The target was a DUF3806 domain-containing protein from Gammaproteobacteria: MIRFIAPILISLLTIQSALAEKEWPQVSDMKWTERRQLDSQREWVEDLSKEKLGQNIRQTSDDLEALQRIIHKGLIKQDQSYQLQSLGVVLGDLFVKELGLEWRIYEDEKGRSRATCAPNTQECLFPITMLSRRMEVGLMPDVNKIYSEASDMIKPHLPALPYEAKPK

The starting design was a 76-residue minibinder: SPEDRARRILAEAVRDRPPPRDDGNVRALQREFVRLLAAELARRGIRLSREVVRRIAAEAALEYLEKRGYDGFWRV

In silico complex, binder last:
């Protein structure tokens, strides 16, 4: 009787251990095809800004103004989800350039996403839909506010900079 | 204000709603929230324009998805 019960208990523990072994989230490098998609979307926005605004995308804070002008002028229609998401690539490039984030793939139980993540962490921003999600439902996102709030959320997870004073 | 009441009415109506099967289709969620809010406003005799109802529904749909972790999920 005792020996019969022991095998059943071992089996239950093994099943529980297997279920607990899936560790989410997972952060991994972008594959070449995913980087090519990112590059294509970036180029599309660069071309749009140059053609319609006379403004170059330079991976500086001036790009936030360009994004806001694209949005304000209605240059991308509400149902053009792919093109609306391309604005988020430019936003994510600024997170990479200004905060030292990295383009990665973030995966959890809800799915797989392109993300900008703090180096050597699983702490990420998801810039691809930050603007498009709002625009798809007819809202006019405030690009500077969204960028600033997202930056504030991720900054505690960044490596400390040399000579940086601790905030009070 | 009628807008603040409308926001509370919609938030209550969707609090226990199960998440959508079509993950990240915020436009479909907004259309459903417009329908729900419009019906509740009519029942209560609250008058708001179509544009205000759409805006409140859009804000609620975004908040609904953010609270449930869907906002980062549909980034392609």
């Amino acid at each position: 009787m005792i020996r019969f019960i022991a095998p059943i208990l071992i089996s239950l523990l093994t099943i529980q251990s297997a279920l607990a072994e899936k560790e989410w989230p997972q952060v991994s490098d972008m594959k070449w095809t995913e980087r090519r998609q990112l590059d294509s979307q970036r180029e599309w926005v660069e071309d749009l800004s140059k053609e319609k605004l006379g403004q170059n995308i330079r991976q500086t804070s001036d790009d936030l103004e360009a994004l806001q002008r694209i949005i304000h002028k209605g240059l991308i229609k509400q149902d053009q989800s792919y093109q609306l998401q391309s604005l988020g690539v430019v936003l994510g490039d600024l997170f990479v350039k200004e905060l030292g984030l990295e383009w990665r793939i973030y995966e959890d139980e809800k799915g797989r996403s392109r993300a900008t993540c703090a180096p050597n962490t699983q702490e990420c921003l998801f810039p691809i839909t930050m603007l498009s999600r709002r625009m798809e439902v007819g809202l006019m996102p405030d690009v500077n506010k969204i960028y600033s709030e997202a930056s504030d959320m991720i900054k505690p997870h960044l490596p400390a900079l040399p000579y940086e004073a601790k905030p009070k | 204000s009628p807008e603040d009441r409308a926001r509370r009415i919609l938030a209550e109506a969707v609090r226990d709603r199960p998440p959508p099967r079509d993950d990240g289709n915020v436009r479909a969620l907004q259309r459903e929230f417009v329908r729900l809010l419009a019906a509740e406003l009519a029942r209560r005799g609250i008058r708001l324009s179509r544009e205000v109802v759409r805006r409140i529904a859009a804000e609620a749909a975004l908040e609904y998805l953010e609270k449930r972790g869907y906002d980062g999920f549909w980034r392609v």

The site centred on a target helix bearing Arg133, Arg134 and Val137, with Leu139 just beyond it: a small hydrophobic patch beside positive charge. The binder covered it with Val26 and Gln30 from helix 2 and Ala58 and Leu62 from helix 3, while its Glu66 paired with Arg134. Its C-terminal tail ran past target Thr129, Ser113 and Lys110. All structures and binding outcomes here were predicted by computation, and none came from an experiment.

The first step combined Ala58→Leu, Arg68→Tyr, Asp71→Pro and Arg75→Lys, and scored far below the starting design, the initial baseline. No reliable pose emerged. Leucine may have crowded target Val137 and Leu139, or proline may have distorted a backbone that had hydrogen-bonded to Thr129 and Arg133.

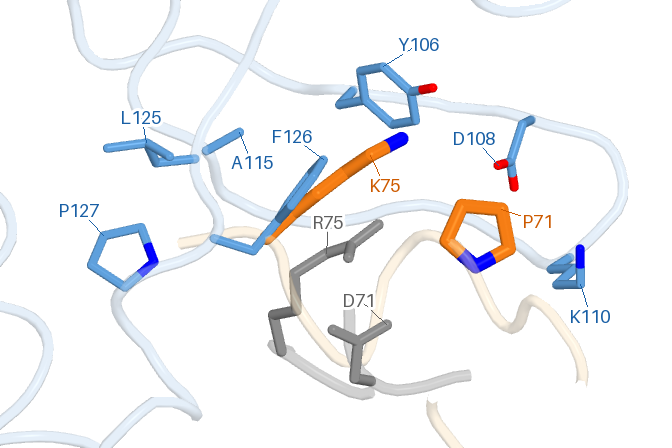
Arg75→Lys and Asp71→Pro overlaid on the earlier pose near target Tyr106 and Phe126, with old side chains gray, new ones orange and target residues blue. Here and below, any dashes link polar atoms that lie close in one sampled model; some don't hold up in repeat predictions, and the text doesn't count them.

Gly72→Leu with Val76→Arg scored below the baseline. The glycine's backbone hydrogen bond to target Ser113 gave way to a glancing contact with Phe126, and the arginine only brushed Thr129 and Arg133. The binder shifted, taking its Leu62 off target Val137.

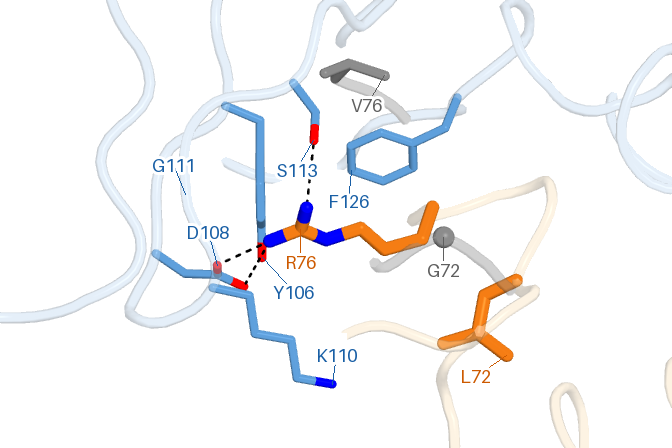
Val76→Arg and Gly72→Leu, with target Tyr106, Ser113 and Phe126.

Next came Gln30→Glu and Arg75→Val, which scored far below the baseline. The binder could no longer be placed with confidence. A charge against hydrophobic target Val137 could have been costly, as could shortening the side chain that had rested on Ser113.

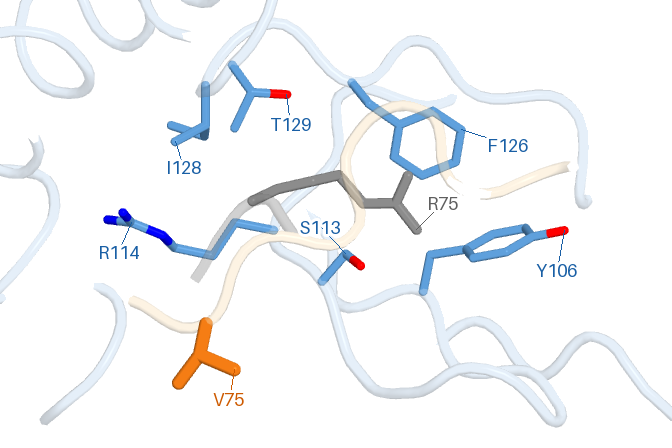
Arg75→Val overlaid on the earlier pose near target Tyr106, Ser113 and Phe126.

Together, Ala58→Ser, Glu66→Asp, Gly72→Leu and Phe73→Met scored below the baseline. Serine kept alanine's packing and added a hydrogen bond to the target's Val137 backbone. However, the shorter aspartate lost the salt bridge to target Arg134, leucine again gave up the Ser113 bond, and methionine left Lys110 to graze Phe126.

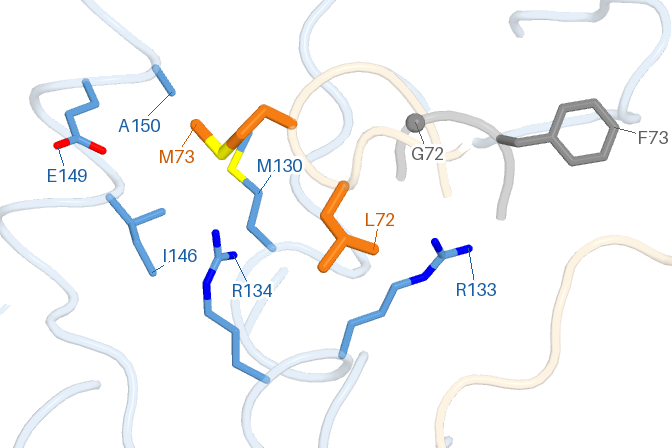
Phe73→Met and Gly72→Leu, with target Met130, Arg133 and Ile146.

Gln30→Met scored about level with the baseline and was not kept. Methionine lay against target Val137 as glutamine had, suggesting that the amide was dispensable. A shifted pose added tail contacts with target Arg133 and Arg114, for no net benefit.

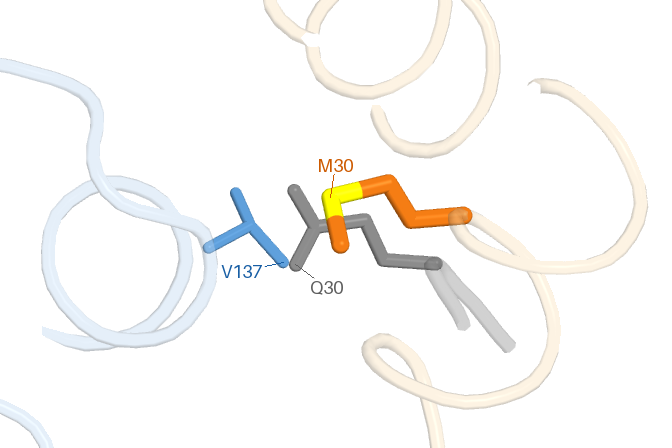
Gln30→Met beside target Val137.

On its own, Arg68→Tyr scored below the baseline. Arginine had only skimmed target Lys110, tyrosine found no lasting partner, and binder Arg27 gained a salt bridge to target Glu136. These contacts did not explain the drop.

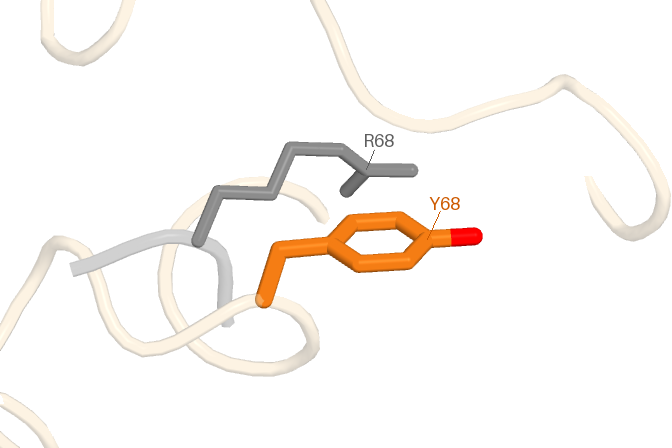
Arg68→Tyr, with no target residue near enough to draw.

The step combining Ala58→Arg, Leu62→Phe, Arg68→Val and Arg75→Leu scored far below the baseline. It gave no dependable pose to inspect, but two bulkier side chains facing target Val137 may have kept helix 3 from seating.

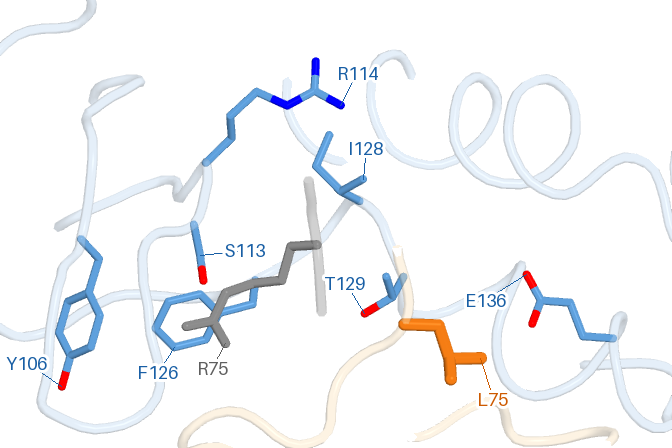
Arg75→Leu overlaid on the earlier pose near target Ser113, Arg114 and Phe126.

Ala58→Ile and Val76→Gln scored far below the baseline, leaving the pose uncertain. Valine had scarcely reached target Gln85, whereas alanine had sat directly on Val137 and Leu139, so the branched isoleucine seemed the likelier cause.

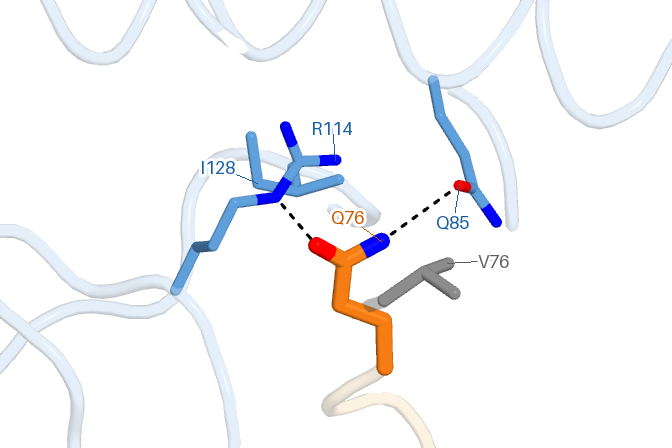
Val76→Gln, with target Gln85, Arg114 and Ile128.

Leu62→Val scored far above the baseline and replaced it. Valine stayed against target Arg133 and Arg134 but let go of Val137. As the pose shifted, binder Glu59 met target Leu139, binder Leu65 met Arg133, and binder Asp71 met Phe126. The smaller side chain apparently allowed a broader fit.

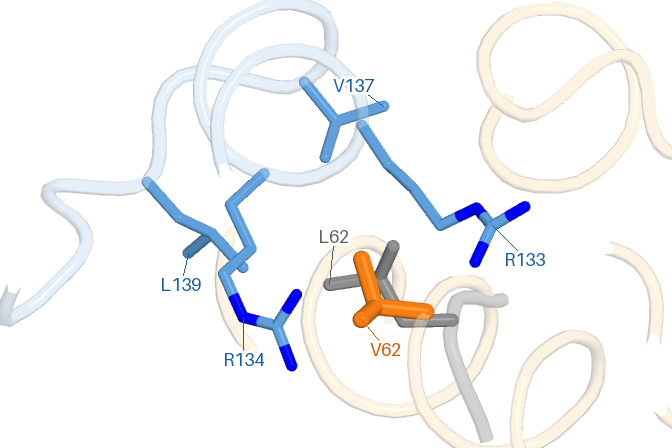
Leu62→Val, with target Arg133, Arg134, Val137 and Leu139.

On that background, Gln30→His, Asp71→Ser, Gly72→Glu and Val76→Arg scored above the baseline, and all were carried forward. Histidine kept the contact with target Val137, and serine hydrogen-bonded to Ser113 and Arg133. Where glycine had made only faint contacts, glutamate lay against target Ser113, Arg114 and Ile128, engaging Arg114 through both its backbone and a salt bridge. These gains may have outweighed placing the new arginine beside the like-charged target Arg112, though no mutation could be credited alone.

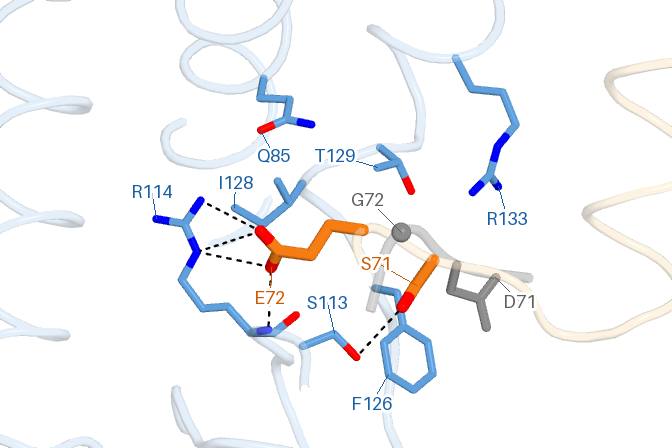
Asp71→Ser and Gly72→Glu, with target Ser113, Arg114, Phe126 and Arg133.

The reversion Val62→Leu scored far below this baseline. Leucine regained target Val137, but the binder moved: its Glu59 left Leu139, and its Ser71 left Ser113 and Phe126. Extra bulk on the helix seemed to disturb the tail as well.

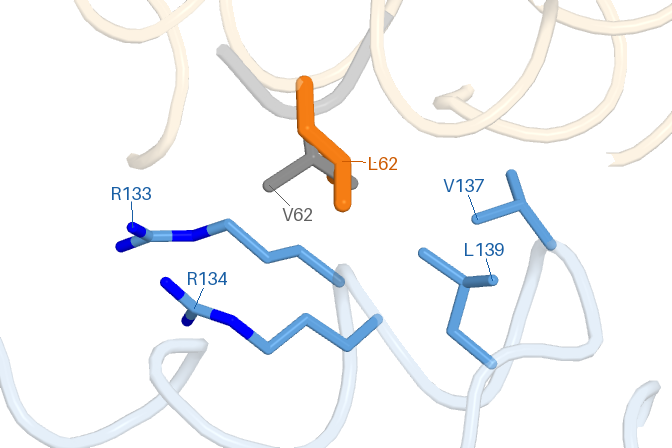
Val62→Leu, with target Arg133, Arg134, Val137 and Leu139.

Val62→Leu paired with Trp74→Asn scored above the baseline, and both were kept. Tryptophan had lain along target Arg112, Ser113 and Arg114, whereas asparagine sat against Met153. In the shifted pose, binder Asp23 formed a salt bridge with target Arg133, and binder Glu72 bridged both Arg133 and Arg134 while making a backbone hydrogen bond with Phe126. Binder Glu66 lost its own bridge. Only Trp74→Asn distinguished this step from the previous one, so it accounted for the rescue, perhaps by freeing the tail to adopt an arrangement compatible with leucine.

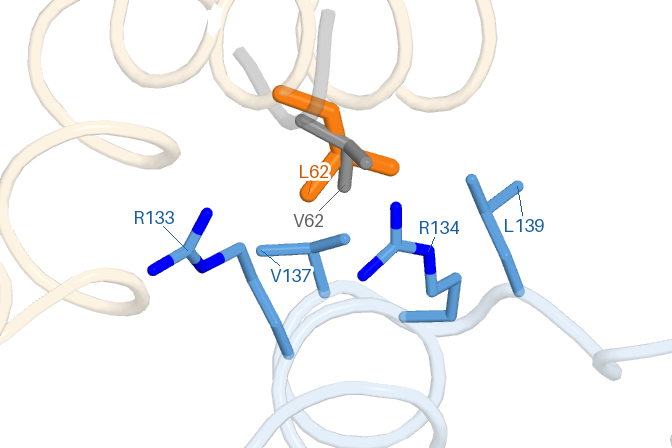
Val62→Leu among target Arg133, Arg134, Val137 and Leu139.

With Asp23→Tyr, Arg55→Tyr, Ser71→Ile and Glu72→Phe, the design scored far below the baseline. There was new packing, including binder Tyr55 on target Leu139 and binder Phe72 on target Tyr106. But removing both carboxylates erased their salt bridges to the target's arginine pair, which probably cost more than the packing returned.

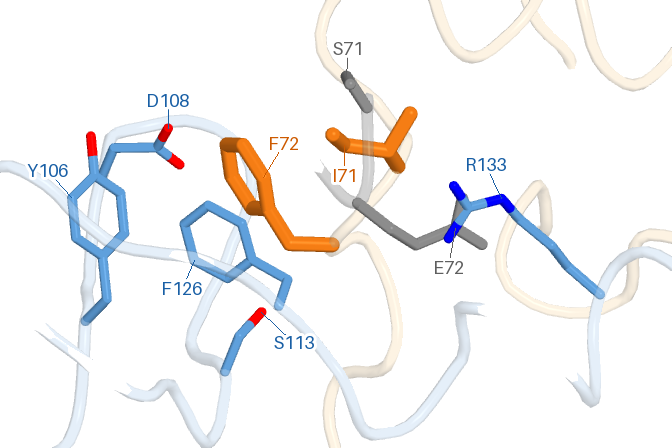
Glu72→Phe and Ser71→Ile, with target Tyr106, Ser113, Phe126 and Arg133.

The single mutation Leu62→Trp scored far below the baseline. Tryptophan still touched target Arg133 and Arg134 but lost Val137, and the binder shifted, breaking its Asp23 salt bridge and pulling its Val26 off Arg133 and Glu136. The indole was presumably too large for this spot.

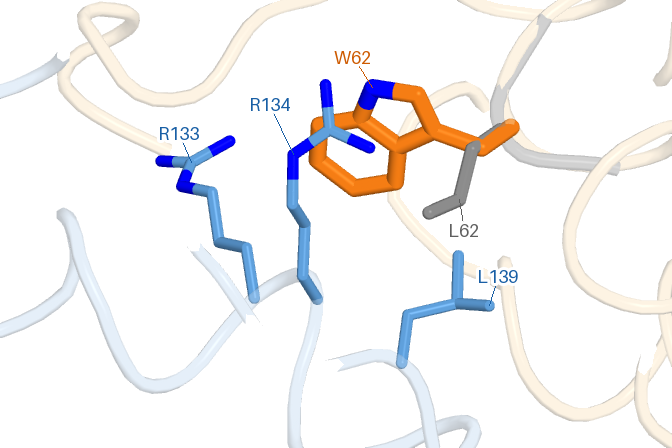
Leu62→Trp, with target Arg133, Arg134 and Leu139.

Ala58→Ile, Arg68→Lys, Phe73→Trp and Asn74→Asp together scored far below the baseline. The binder took a different pose altogether, with isoleucine against target Trp32, Thr33 and Arg36. Phenylalanine had nestled among target Met130, Ile146 and Ala150, but tryptophan went to Ile105 and Arg114, and aspartate left Met153 to pair with Arg114. Enlarging two well-seated side chains may have dislodged the interface.

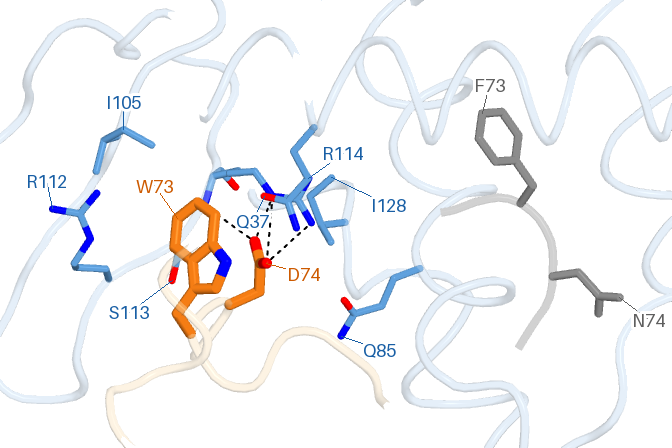
Phe73→Trp and Asn74→Asp, with target Ile105, Arg114 and Ile128.

The best design came from the step pairing Val62→Leu with Trp74→Asn. It scored far above the start, had a confidently predicted interface, and carried the net mutations Gln30→His, Asp71→Ser, Gly72→Glu, Trp74→Asn and Val76→Arg.

Its sequence was: SPEDRARRILAEAVRDRPPPRDDGNVRALHREFVRLLAAELARRGIRLSREVVRRIAAEAALEYLEKRGYSEFNRR

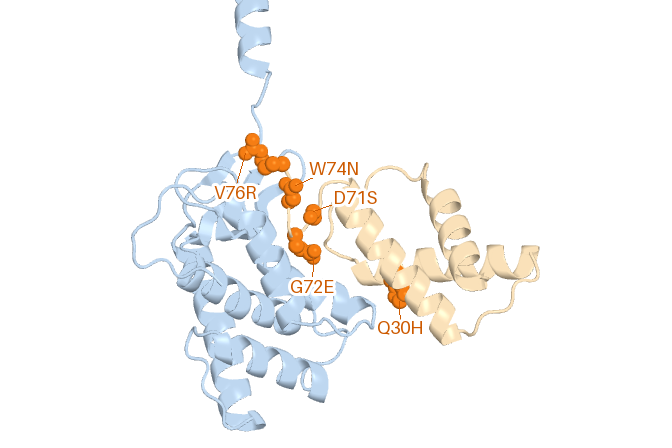
The final complex, with the target pale blue, the binder pale orange and side chains that differ from the start as orange spheres.

Overall, the predictions favored compact packing over target Val137 and Leu139, supplied by binder Val26, Ala58 and an uncharged residue at 30. Every design with a large residue at 58 scored far below its baseline, though always alongside other mutations. Position 62 suited a modest aliphatic side chain: valine while Trp74 was present, with leucine working well once Asn74 replaced it. Tryptophan at 62 and tyrosine at 68 were each disfavored on their own.

Around that core, the predictions favored complementary charges, with binder Asp23 and Glu72 facing the target's Arg133–Arg134 pair, and binder Arg27 and Arg76 meeting target Glu136 and Glu123, respectively. In the best modelled tail, Phe73 covered the hydrophobic patch of target Met130, Ile146 and Ala150, next to a small, neutral Asn74. The changes to avoid were crowding the face of helix 3 and trading those acidic side chains for aromatic bulk.